The target was retinol binding protein 2.

Target sequence: MPANFSGTWEMEKNDNFEGYMKALDIDFATRKIAVHLSQTKEIEQNGDSFKTKTLSTFRNYDVDFTIGVEFEEYTKGLDNRKVKTLVTWEGDKLVCVQKGDKKNRGWKQWIEGDKLYLELTCEDQLCLQVFKKK

Starting minibinder sequence: DEEEQQYARYLYKPGAPAEEQLANIKRKHRSMMRLLKFVIKGLEQAPDAGSAETKARIRKLKELRSKFRKAYAKMKAKALVAVATGTEVDPDSQ

In silico complex, binder last:
């Protein structure tokens, strides 16, 4: 089994989230507040089907996907873009490409020990988030 | 302070005459203070408001609010002088 992401994960590290948000043209007010807020991820994984929620005091974001199935993602409440999103396995890591008007947009997600790592990229910016299982 | 400087630049409207600059500075600051108040109140009313983590986040947001108020006071003062003297606002000046 490649990896099991199911569970509730609480953020403990959020490096360069401001740079990532700036690369996405997220407005100043949102960026300055959002960098100080914690996020919680709720993930339900059933085989290659994923139901995910990202929760914060400021905004929530839900996205569901199936490995290998490209879909149109609307990043509502983030940067409000429509992108073509494809998530695949690379070993035991999830690798996501979000195709649209921003180059190098995507993310990688993996588990090491009891922690979930999420690497967000856009243009020349890389944001590393680390979550601990609740 | 980097956050104060960034906020001053956010309050600044490139190319605007001094009177419009003063109005823009006041409007943007008012909107920011309302948003900070909303988020801080939400955290204070959350079920986990008593936790050390939530208290630390509230403290950091209040520190940000203080930095923004300081930068606002400087920018407002510059805009008032610019209106009175017919000069331009420089968001990077002391």
């Amino acid at each position: 089994m490649p990896a099991n992401f199911s569970g509730t994960w609480e953020m403990e590290k959020n490096d360069n989230f401001e740079g990532y948000m700036k690369a996405l043209d997220i407005d100043f007010a949102t960026r300055k507040i959002a960098v100080h807020l914690s996020q919680t991820k709720e993930i339900e994984q059933n085989g290659d089907s994923f139901k995910t929620k990202t929760l914060s005091t400021f905004r929530n974001y839900d996205v569901d996907f199936t490995i290998g199935v490209e879909f149109e993602e609307y990043t509502k409440g983030l940067d409000n873009r429509k992108v073509k999103t494809l998530v695949t396995w690379e070993g035991d890591k999830l690798v996501c490409v979000q195709k649209g008007d921003k180059k190098n947009r995507g993310w990688k997600q993996w588990i090491e020990g009891d922690k979930l790592y999420l690497e967000l990229t856009c243009e020349d910016q890389l944001c590393l988030q680390v979550f601990k299982k609740k | 302070d980097e956050e104060e400087q960034q906020y001053a630049r956010y309050l600044y409207k490139p190319g605007a005459p001094a009177e419009e600059q003063l109005a823009n500075i006041k409007r943007k600051h008012r909107s920011m203070m309302r948003l900070l108040k909303f988020v801080i109140k939400g955290l204070e009313q959350a079920p986990d408001a008593g936790s050390a983590e939530t208290k630390a986040r509230i403290r950091k947001l209040k520190e940000l609010r203080s930095k923004f108020r300081k930068a606002y006071a400087k920018m407002k003062a510059k805009a008032l002088v610019a209106v009175a003297t017919g000069t331009e606002v420089d968001p990077d000046s002391q």

All structures and binding changes described here were predicted by computation, not observed in experiments.

The first mutant, Q6M in the binder's helix 1, was a poorer predicted binder than the starting design. Glutamine had rested against target F28 and hydrogen-bonded to target K32. Methionine kept the F28 contact but had no amide for the hydrogen bond. Binder R57 also lost its bond to the backbone of target H36, so the cost may have extended beyond the mutated site.

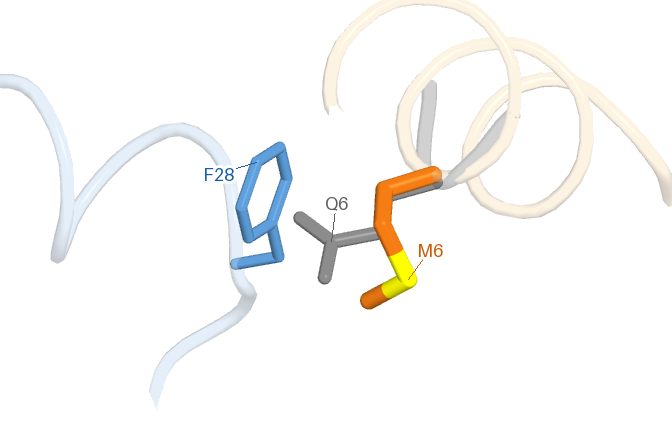
Q6M beside target F28, with the old side chain in gray, the new one in orange and the target in blue. Only one of the repeated predictions is pictured each time, with dashes for its possible hydrogen bonds; the text follows the consensus of the predictions, so the two can differ.

L61V, in helix 3, also reduced predicted binding. Valine still met target H36, as leucine had, but the hydrogen bond from binder R57 to that residue's backbone disappeared. The shorter side chain may have supported this part of the interface less well.

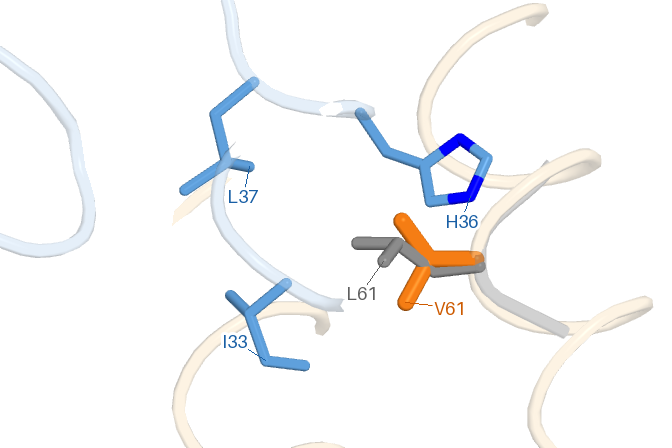
L61V with target I33, H36 and L37.

The helix 2 mutant L35I ranked lower than the starting design. Both isomers lay against target I33 and F58, so the contacts did not explain the difference.

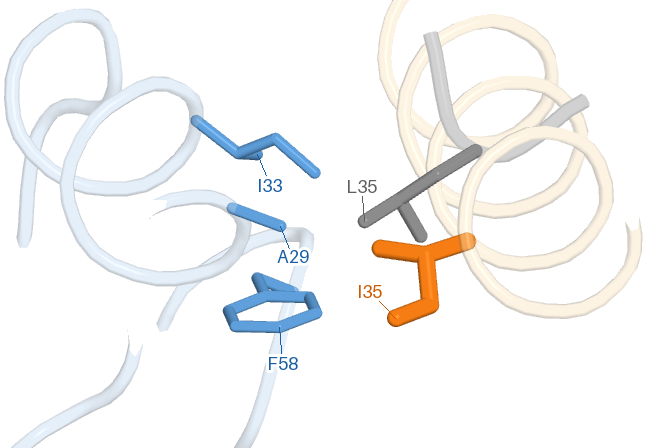
L35I with target A29, I33 and F58.

E3V, in helix 1, was predicted to improve binding and became the parent for the next mutation. Glutamate had made no lasting contact with the target, and valine only grazed target F28. Elsewhere, binder Y7 and F68 gained contact with target A29, while target I33 gained binder L64 and lost binder V39. Replacing a charge with a small hydrophobic group may have let the binder settle differently against the target helix.

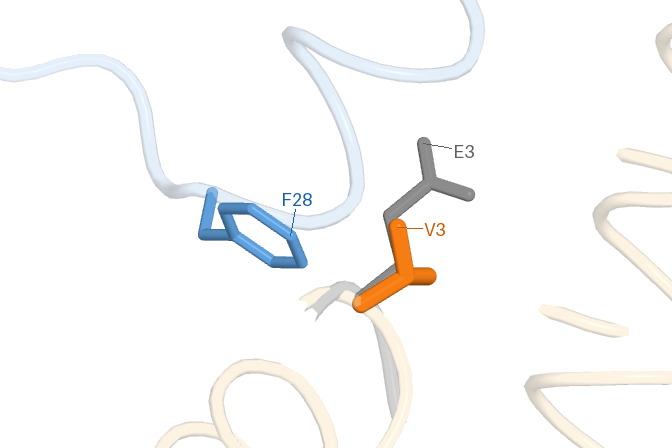
E3V near target F28.

F68Y, in helix 3, left predicted binding essentially unchanged, and the E3V parent was kept. Tyrosine preserved the contact with target A29, hydrogen-bonded to its backbone and reached target I33. Binder M32 gained contact with target T30 and I33, and the backbone of binder F38 bonded to target T57. Losses may have offset these gains: binder V39 left target F58, binder L43 left target T57, and binder R57 lost its bond to target H36.

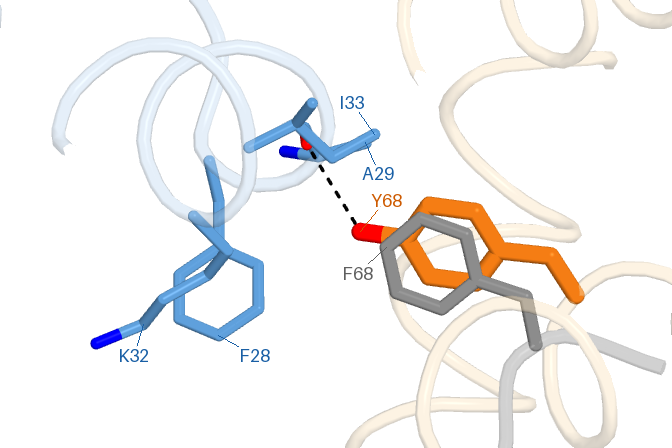
F68Y with target F28, A29, K32 and I33.

L64M, also in helix 3, scored below the parent. Like leucine, methionine touched target K32 and I33, but its surroundings shifted. Binder M32 and L35 picked up target T30, and the backbone of binder F38 bonded to target T57, while binder V39, L43 and R57 suffered the same losses as in F68Y. Since that mutant had tolerated those losses, methionine's greater flexibility may have contributed here.

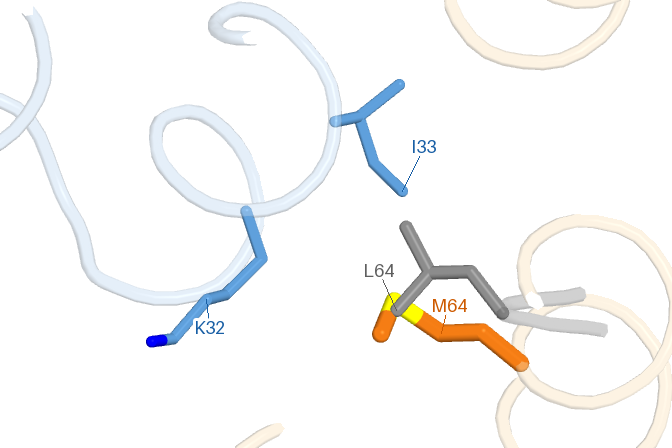
L64M with target K32 and I33.

Q6E sharply reduced predicted binding. In this parent, glutamine lay against target F28 without its earlier bond to target K32, and glutamate did likewise. Binder F68 gained target F28, while binder Y7 lost target A29. These small shifts hardly explained the drop, though a negative charge beside an aromatic ring could be costly to shield from water. Together with Q6M, the result suggested a preference for the neutral amide.

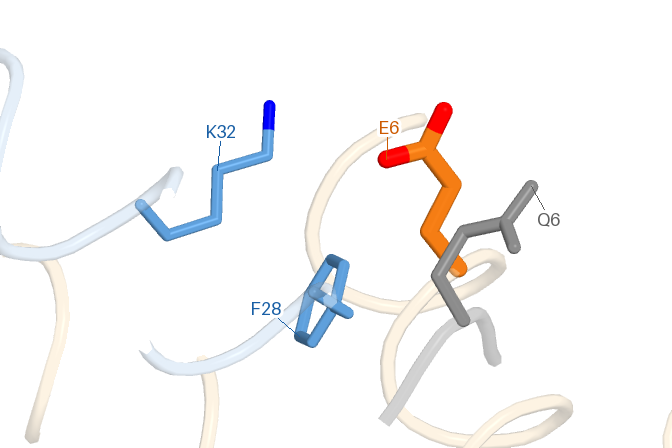
Q6E with target F28 and K32.

The helix 3 mutant R57Y ranked far below the parent. Arginine had hydrogen-bonded to the backbone of target H36, an interaction that a rigid tyrosine would probably struggle to reproduce. The mutant could not be placed reliably on the target, so its contacts were unknown.

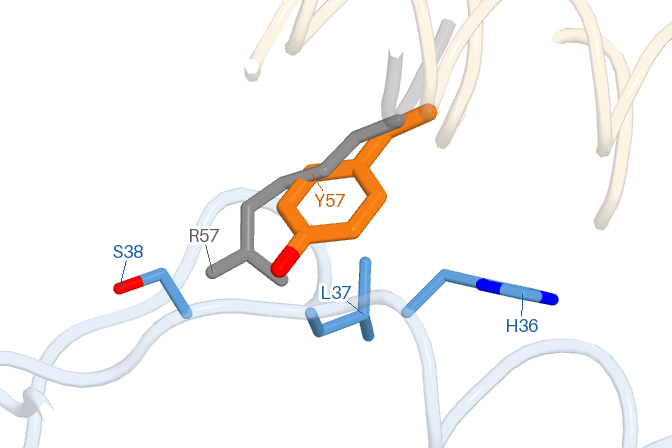
R57Y with target H36, L37 and S38.

L61T was a much poorer predicted binder, and its position on the target was also uncertain. The parent's leucine had nestled against target I33 and H36. Threonine is short and beta-branched like the valine tried earlier, and polar as well, so both results pointed to a need for leucine's hydrophobic reach.

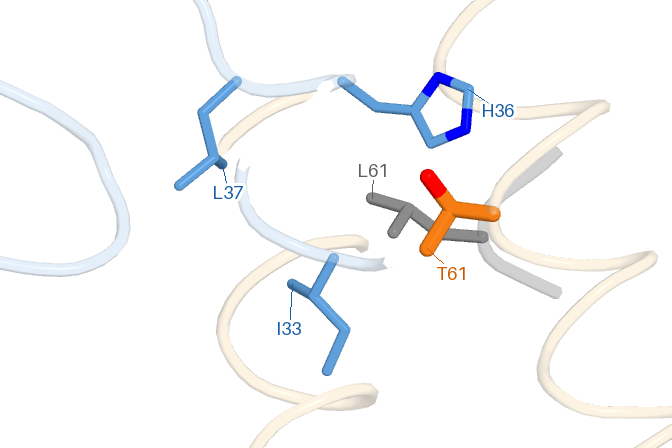
L61T with target I33, H36 and L37.

L35I, now made in the E3V parent, scored about level with it and was not kept. Either side chain again touched target I33 and F58. The cost of isoleucine apparently depended on the background, but it offered no advantage in either.

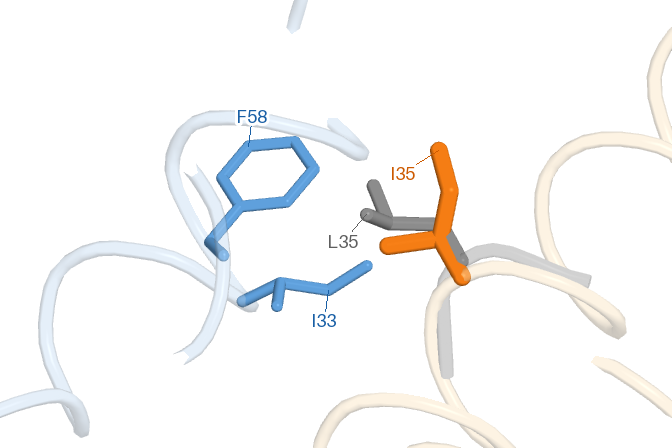
L35I with target I33 and F58.

L36F, at the next position of helix 2, was predicted to impair binding. Phenylalanine retained leucine's contact with target I33, and binder F68 gained target F28. The larger ring found no additional partner of its own and may have fitted less comfortably against the target's branched side chain.

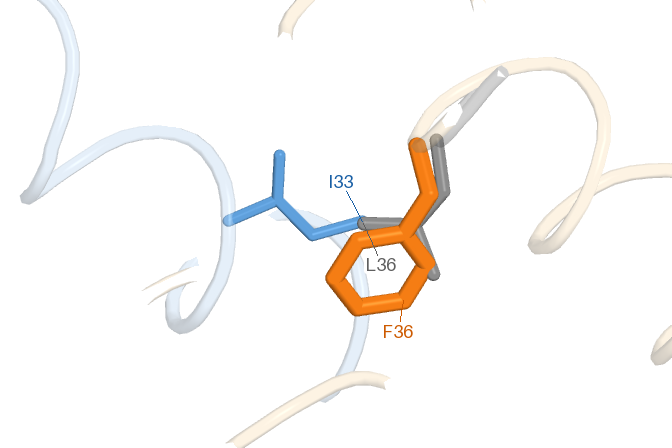
L36F beside target I33.

With Y10H in helix 1, predicted binding was greatly reduced. Tyrosine had lain against target D27 and A29, whereas histidine only brushed them. The smaller, more polar ring probably covered this patch poorly, and a restored contact between binder V39 and target I33 did not compensate.

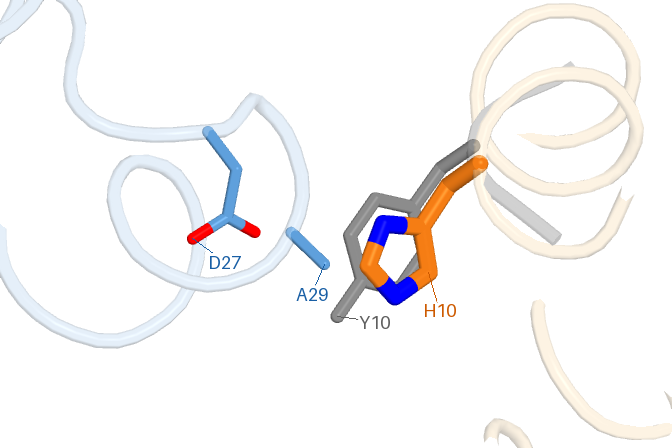
Y10H with target D27 and A29.

V39A, in helix 2, ranked about the same as the parent and was not carried forward. Valine had packed against target L37 and F58. Alanine made only glancing contact with target I33, L37 and T57, and binder L43 lost its contact with T57. Close packing at this position therefore seemed dispensable.

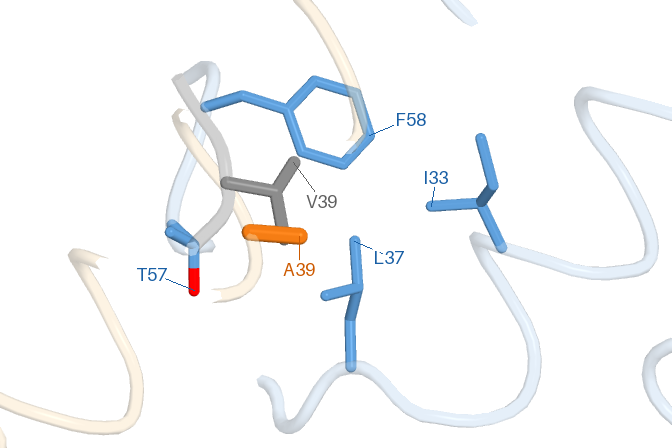
V39A with target I33, L37, T57 and F58.

M32A, also in helix 2, improved predicted binding and joined E3V in a new parent. Methionine had pressed against target A29, while alanine just skimmed target A29 and I33. Binder Y10 gained a hydrogen bond to target D27 and contact with target F28, binder Y7 moved from target A29 to F28, and binder V39 lost target F58. Removing bulk may have allowed helix 1 to seat better around target F28.

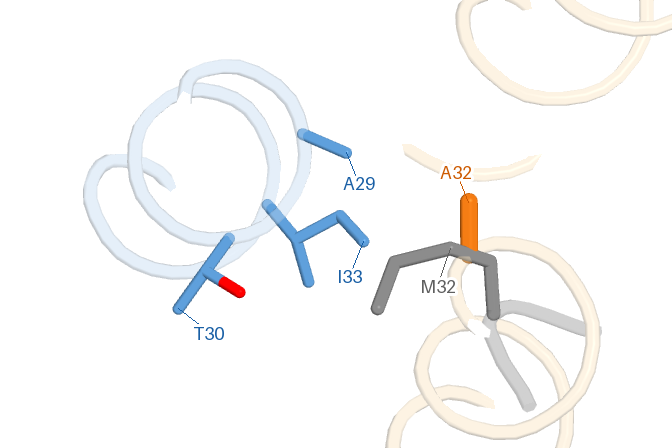
M32A with target A29, T30 and I33.

Y10F made no appreciable difference to predicted binding, so the new parent kept its tyrosine. Phenylalanine gave up the hydrogen bond to target D27 but still covered target D27, F28 and A29. Read alongside Y10H in the previous parent, this suggested that the six-membered aromatic ring mattered more than the hydroxyl.

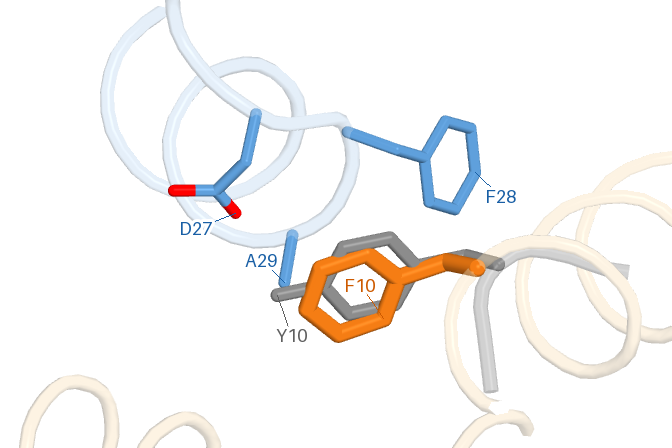
Y10F with target D27, F28 and A29.

F68Y, repeated with M32A present, again scored about even with its parent and was not retained. Both rings touched target F28 and A29. Tyrosine added a hydrogen bond to the A29 backbone, and binder Y7 regained contact with that residue. The bond may only have repaid the cost of taking the hydroxyl out of water.

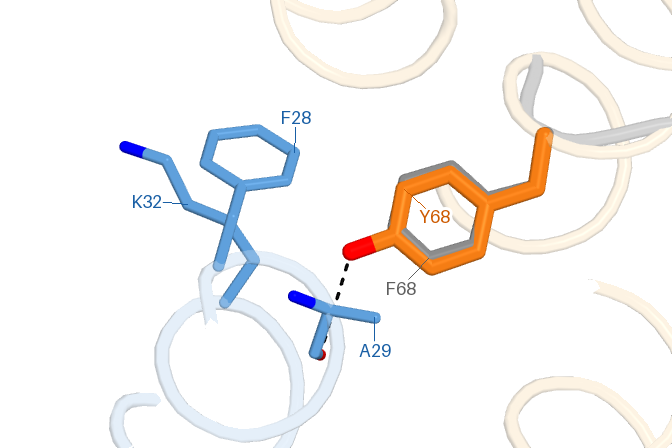
F68Y with target F28, A29 and K32.

The best design overall carried E3V and M32A. It ranked far above the starting design, and its interface was predicted with confidence.

Final sequence: DEVEQQYARYLYKPGAPAEEQLANIKRKHRSAMRLLKFVIKGLEQAPDAGSAETKARIRKLKELRSKFRKAYAKMKAKALVAVATGTEVDPDSQ

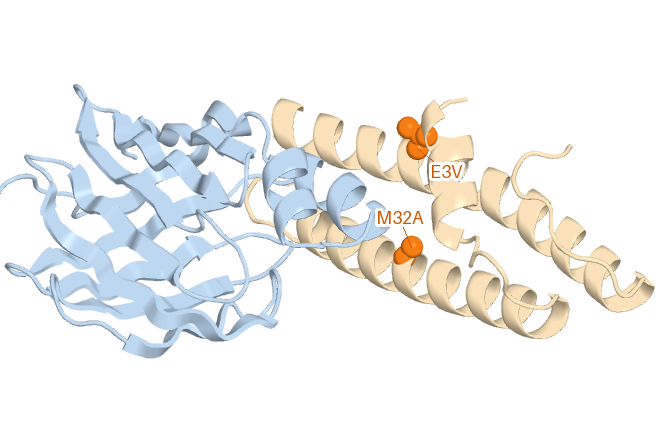
The final complex, with the target in pale blue, the binder in pale orange and the side chains from E3V and M32A as orange spheres.

The predictions favored a mostly hydrophobic surface around target F28, A29 and I33. In the binder's helix 1, that meant Q6 and Y7 against target F28, tyrosine or phenylalanine at position 10, and valine over glutamate at position 3. In helix 2, alanine was preferred to methionine at position 32, while L35 and L36 met target I33 and position 39 tolerated valine or alanine. In helix 3, leucines at 61 and 64 covered target K32, I33 and H36, either phenylalanine or tyrosine served at 68, and R57 hydrogen-bonded to the target backbone. Binder Y7, L43 and K60 all touched the target but were never varied.

The predictions disfavored methionine or glutamate at binder position 6, histidine at 10, phenylalanine at 36, tyrosine at 57, short beta-branched residues at 61 and methionine at 64. Isoleucine at 35 was neutral at best, and hydroxyl hydrogen bonds at 10 and 68 added no evident predicted benefit over the aromatic rings alone.